Nanobody variants against a four helix bundle protein

The target is a four helix bundle protein from a Planctomycetota bacterium: MASDGFRGLMVWQRSMDAAELVHSLSRSFPKDELYGMVSQLRRASTSVPMNIAEGYKRRRYKKDYVKFLIMAHGSEAEMETALELCVRFKYVDAERGSKLIAEYDEIGRMLSSLIDKIDGA

The starting nanobody, numbered sequentially like the target, is: QVQLQESGGGLVQAGGSLRLSCAASGYTSGITYMGWYRQAPGKEREFVAAIIRSGIISYADSVKGRFTISRDNAKNTVYLQMNSLKPEDTAVYYCAAFLPGRLDEDYWGQGTQVTVSS

Structure prediction before any mutation:
Amino acid sequence: MASDGFRGLMVWQRSMDAAELVHSLSRSFPKDELYGMVSQLRRASTSVPMNIAEGYKRRRYKKDYVKFLIMAHGSEAEMETALELCVRFKYVDAERGSKLIAEYDEIGRMLSSLIDKIDGA
Amino acid sequence: QVQLQESGGGLVQAGGSLRLSCAASGYTSGITYMGWYRQAPGKEREFVAAIIRSGIISYADSVKGRFTISRDNAKNTVYLQMNSLKPEDTAVYYCAAFLPGRLDEDYWGQGTQVTVSS
């Protein structure tokens, strides 16, 4: 229990929920995207919470924590771009796409704030 | 709590224009998405346009090229400029705001009537 405190981080919880939505959403994508867009979305979306968790477990070393949070932030940005493409390709309707992009934008803001807090301390 | 107030609706002749406003008050710093929806008599509510915090804009296909969503950050207000209006645009227009999270926590205005006469 004490060693798994990253589950208490709101940014981790939200990124886990967002990854679940991405997985569900991508089930309806064209079959020829299985090893293209579907694969990329699922990899990037799962990378966000995984990097948060790994950074947290290494947080004794501030540089390690920040390093993994920056990697999570990079994957979050990849998700925003990929979702915009999915809307343009008509794999996702404009409403659902914009709400999910807004969620990833907020996750990115939370990551940036957390990084700043660690670096600025 | 977020409170949303629409204004700018009314009667306009086909081909005309209207500008809707939606002013947000209360806990506005958490809003990541503001959007316009509409509901015609006997139909389900449908998405019209949205703008997210980063500035990305989305439109329904039925209004693309005719409607423009914009934002005034200083006033926490979102606008919908509606040009080349058609009778099928007749509906109650609702403003909505989304706070991020696992659950949909949408806030809605009371609606403003737009009527387009031929």

All structures and binding effects here are computed rather than measured.

The first variant is Y33R/S58A/G101V. Binder Y33 (CDR1) rests on target S98 and K99, S58 (CDR2) grazes target A94 and S98, and the backbone of G101 (CDR3) hydrogen-bonds to target E103. Bearing these substitutions, the binder is predicted to bind far less strongly. No reliable pose emerges. Arginine may be repelled by K99, or valine may crowd the loop.

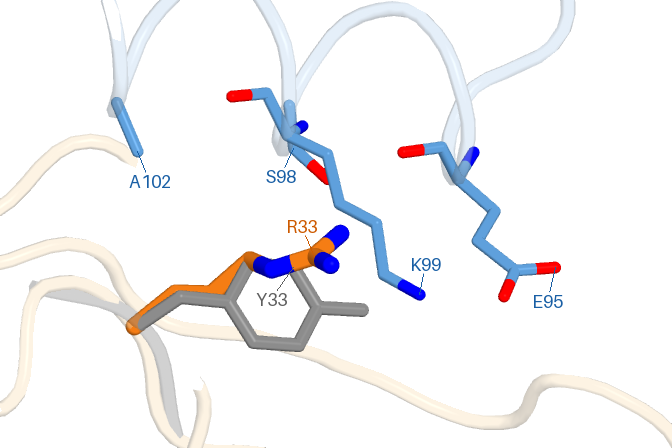
Y33R laid onto the earlier pose near target E95, S98 and K99, with the old side chain gray, the new one orange and target residues blue. Dashes in these pictures mark polar contacts in a single prediction; a bond that most other predictions lack is treated as absent in the text.

Y33E/G101R/R102H, also made from the starting sequence, changes the same tyrosine and glycine, plus binder R102, which has no stable contact. On the matter of these edits, predicted binding suffers greatly. Again the pose is unresolved. Neither charge at position 33 has worked, though both came with the loss of G101.

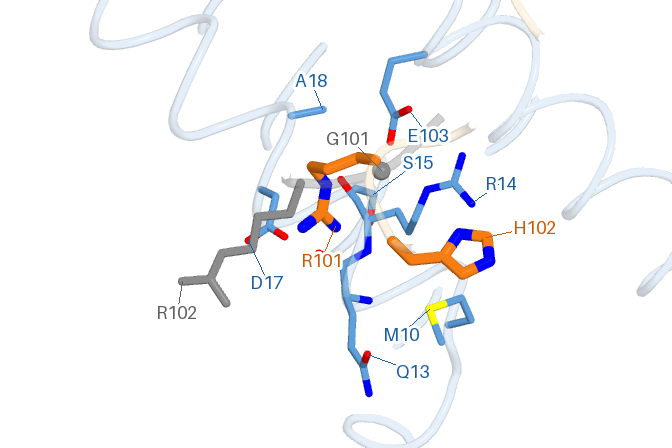
G101R and R102H laid onto the earlier pose near target R14, D17 and E103.

R53D/D106W alters both ends of the site. Binder R53 (CDR2) forms a salt bridge with target E106 while lying against R109, and binder D106 (CDR3) pairs with target K99. As a result of these edits, much predicted affinity is lost. The model finds no dependable pose, plausibly because both ion pairs are removed and an acid would face E106.

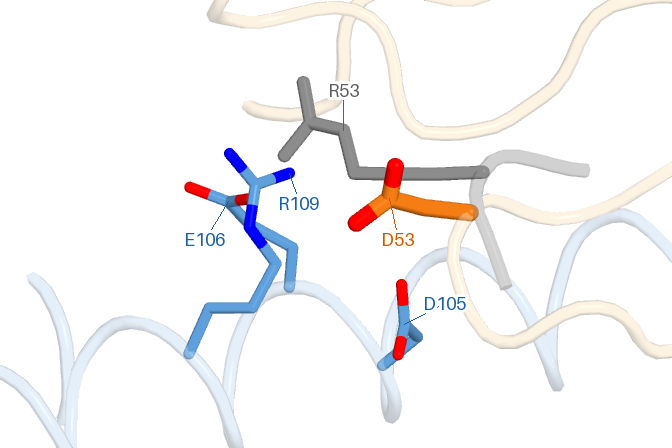
R53D near target D105, E106 and R109.

S58W/G101R/R102F puts large side chains in place of the lightly touching S58 and the hydrogen-bonded G101, and swaps the free R102. For this binder, the combination hinders predicted binding. W58 covers target E84, V87, S98 and I101, but R101 only brushes target R14 and E103, and F102 finds no partner. The added surface may not repay the lost backbone hydrogen bond.

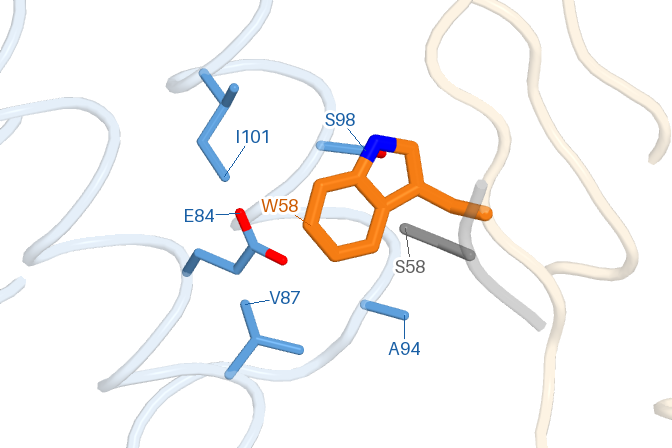
S58W near target E84, V87, S98 and I101.

S54N/F98M changes two marginal contacts: binder S54 (CDR2) skims target D105, and F98 (CDR3) skims K99. Bearing these substitutions, the binder is predicted to bind far more strongly. N54 hydrogen-bonds to target E80 and lies against D105, while M98 settles on K99. Binder S58 also gains a hydrogen bond to target S98, and L103 meets K99. A neutral amide probably suits the acidic patch, and flexible methionine the lysine's hydrocarbon stem, though their shares cannot be separated. This variant becomes the parent sequence.

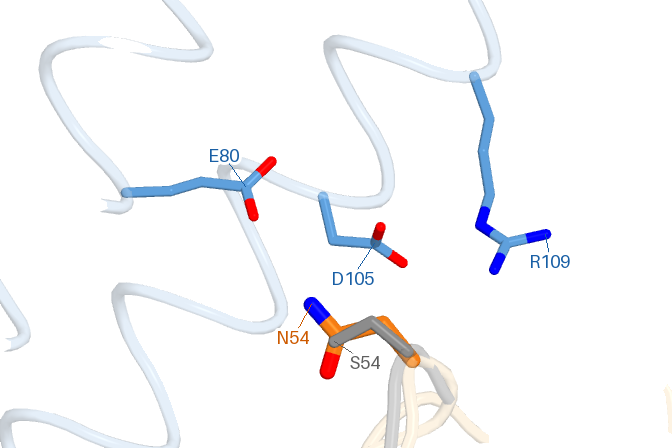
S54N near target E80, D105 and R109.

R53G/Y59S removes the arginine paired with target E106 and shrinks binder Y59 (CDR2), which grazes target A94. On the matter of this pair, predicted binding suffers. G53 hardly reaches D105 and R109, S59 still grazes A94, and binder I56 and P100 lose their contacts. The missing salt bridge is the likelier cause.

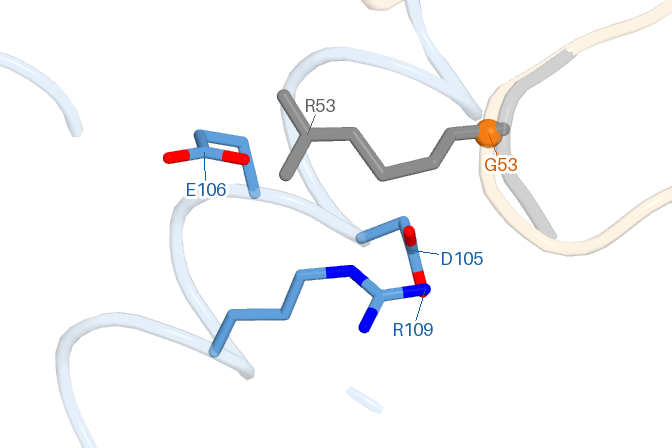
R53G near target D105, E106 and R109.

I56L reshapes a CDR2 side chain that leans on target E84. As a result of I56L, predicted affinity is gained. Leucine keeps E84 and also reaches target I101, so branching farther from the backbone seems to fit this hydrophobic spot better. The edit joins the parent sequence.

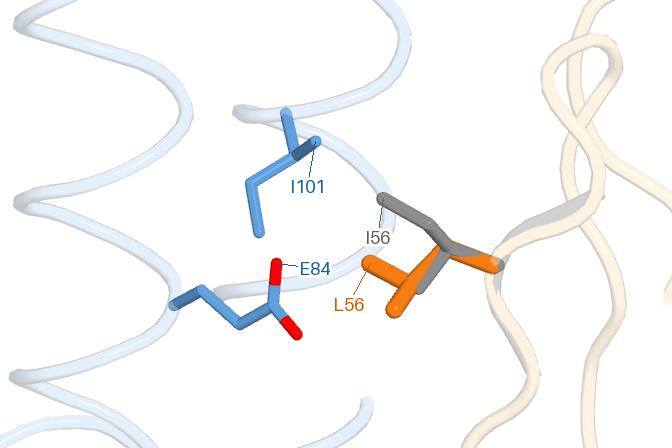
I56L near target E84 and I101.

P100D replaces a CDR3 proline that sits against target E106. For this binder, P100D greatly hinders predicted binding. The aspartate lies close to that glutamate, and the hydrogen bonds from binder S58 and G101 disappear. Repulsion between the acids probably displaces the loop.

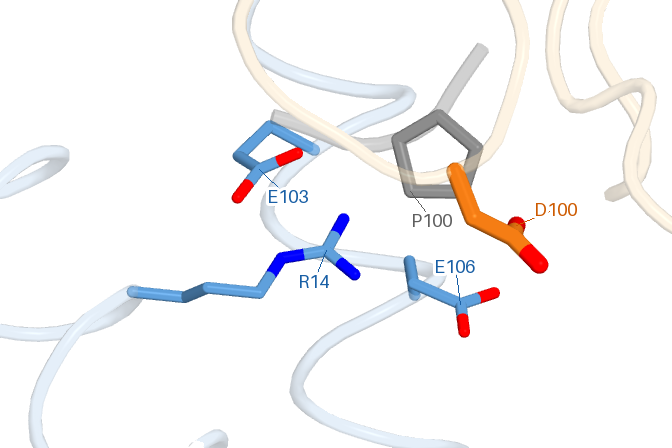
P100D near target R14, E103 and E106.

L56Y/D106E enlarges the leucine on target E84 and I101 and lengthens the acid paired with K99. Bearing these substitutions, the binder is predicted to bind with about the same strength. Y56 adds target S98 and binder E106 keeps the salt bridge, but G101 loses its hydrogen bond and L103 leaves K99. Gains and losses may cancel, and the parent sequence stays.

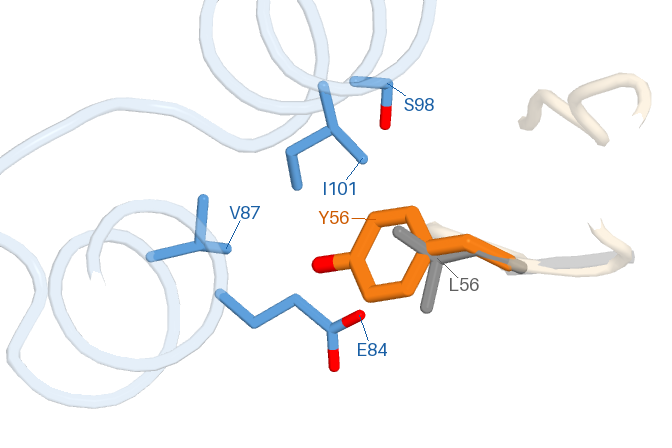
L56Y near target E84, S98 and I101.

N54G/S58A/P100L replaces the binder's hydrogen-bond partners for target E80 and S98, and the proline on E106. On the matter of these edits, predicted binding suffers badly. G54 and A58 make only glancing contact, and the G101 hydrogen bond also goes. L100 lies against target R14 and E106, but this packing apparently cannot replace the polar contacts.

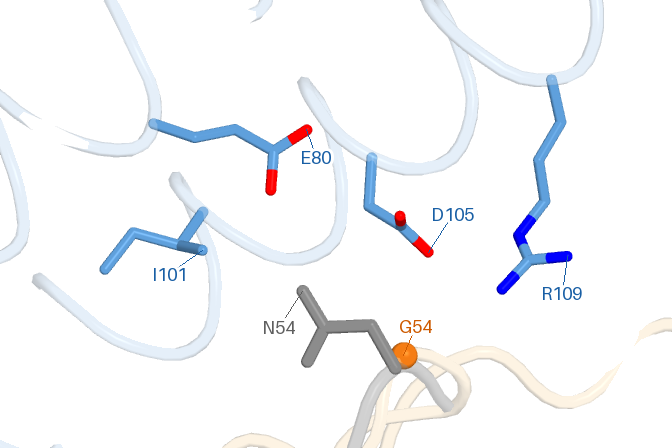
N54G near target E80, D105 and R109.

M34V changes a CDR1 residue with no lasting target contact. As a result of M34V, predicted affinity is essentially neither gained nor lost. Valine likewise stays clear of the target, which probably explains the indifference. The edit is not kept.

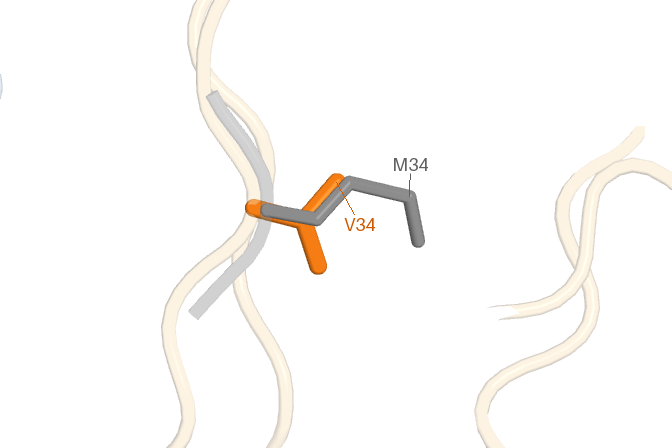
M34V, with no target residue close enough to be drawn.

I57P/P100S/L103I changes binder I57 (CDR2), which has no stable contact, P100 on target E106, and L103 (CDR3) on target L21, K99 and L100. For this binder, the combination helps predicted binding. S100 hydrogen-bonds to target R14, I103 shifts onto target E103, and binder T32 regains a contact with E106, while P57 stays unengaged. A small neutral hydroxyl may suit a spot flanked by both charges, though no edit is isolated. The hydrogen bonds from N54 to E80 and S58 to S98 vanish, so neither seems essential. This variant is the new parent sequence.

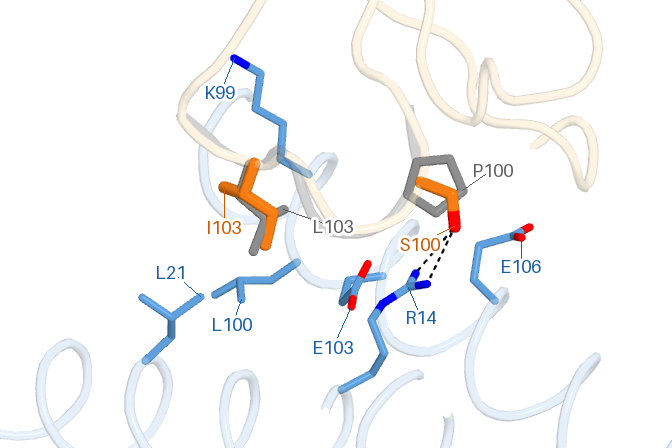
L103I and P100S near target R14, L21, E103 and E106.

A50I/N54D/S58D edits CDR2, where A50 and S58 lightly touch target S98 and N54 rests on D105. Bearing these substitutions, the binder is predicted to bind far less strongly. No trustworthy pose remains. D54 would face the acidic E80 and D105, and isoleucine may be too large at position 50.

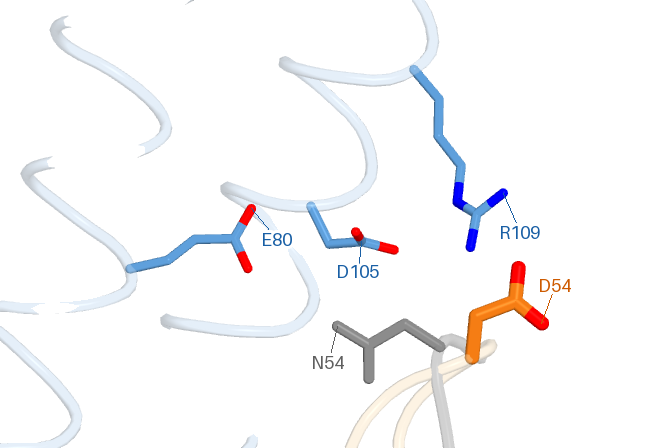
N54D laid onto the earlier pose near target E80, D105 and R109.

D106G removes the binder acid that pairs with target K99 and lies near E95. On the matter of D106G, predicted binding suffers severely. Glycine makes no stable contact, and binder I52, N54 and L56 each lose packing. The salt bridge seems to steady the wider interface, outweighing any repulsion from E95.

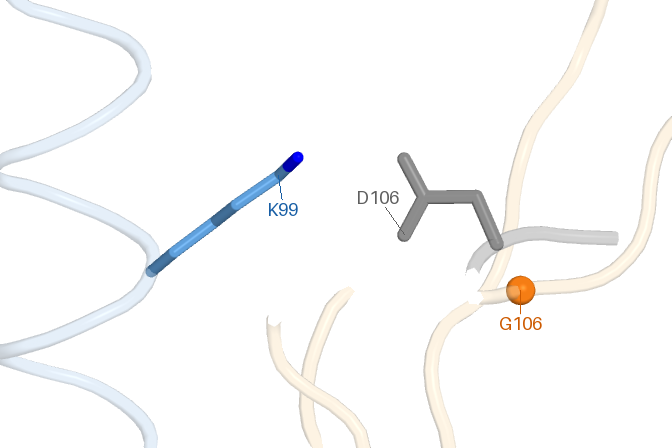
D106G near target K99.

I103Y/D106N enlarges the isoleucine on target E103 and neutralizes that same acid. As a result of these edits, predicted affinity is lost. Y103 reaches target L21, K99 and L100, and N106 hydrogen-bonds to K99. A neutral hydrogen bond is probably an incomplete substitute for the ion pair, although the tyrosine may also contribute.

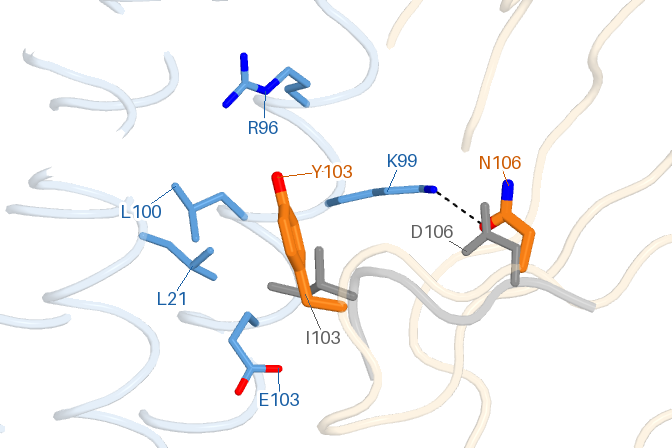
I103Y and D106N near target L21, K99 and L100.

L56I/S100H/G101F reverts the leucine on target E84 and I101 and replaces the residues hydrogen-bonded to R14 and E103. For this binder, the combination strongly hinders predicted binding. I56 only skims E84, H100 keeps a bond to R14, and F101 spreads over target L21, K99, L100 and E103 without the backbone hydrogen bond. Losing that bond and the leucine's fit probably outweighs the extra packing.

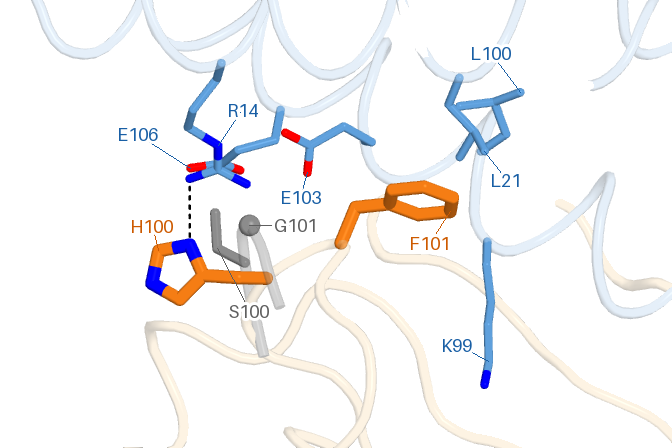
G101F and S100H near target R14, L21, K99 and E103.

A50Y enlarges the CDR2 alanine that just reaches target S98. Bearing A50Y, the binder is predicted to bind far less strongly. The model cannot place it with confidence, suggesting there is no room for a ring against this helix.

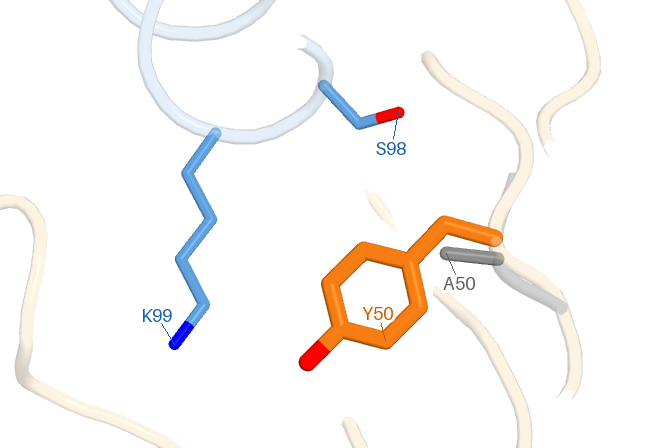
A50Y near target S98 and K99.

The best design carries S54N/I56L/I57P/F98M/P100S/L103I. It has a confidently modelled interface and is predicted to bind far better than the start: QVQLQESGGGLVQAGGSLRLSCAASGYTSGITYMGWYRQAPGKEREFVAAIIRNGLPSYADSVKGRFTISRDNAKNTVYLQMNSLKPEDTAVYYCAAMLSGRIDEDYWGQGTQVTVSS

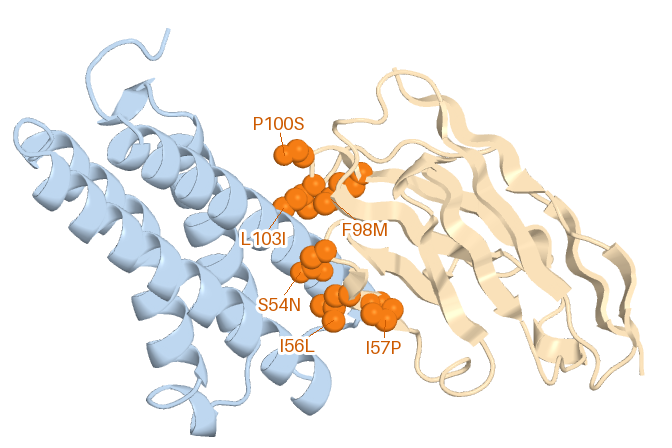
The whole final complex, with the target pale blue, the binder pale orange and side chains that differ from the start as orange spheres.

The predictions favor a binder that matches the charges along the target helix running from A94 to R109. They prefer an acid at binder position 106 for target K99, with aspartate retained and glutamate apparently tolerated, and arginine at 53 for target E106. Glycine at 101 offers its backbone to target E103, and every variant replacing it fares worse, though always alongside other edits. Leucine at 56 suits target E84 and I101. The favored combinations also place neutral asparagine at 54 beside target D105, methionine at 98 on K99 and serine at 100 toward R14.

Binder Y33 stays on target S98 and K99. Binder Y37 and F47 around target E95, I52 on I101 and A102, and D61 paired with K90 also carry the modelled interface, but remain untested. The predictions disfavor an acid at 100 and probably at 53 or 54, bulk at 50, and trading a salt bridge or the G101 hydrogen bond for more packing.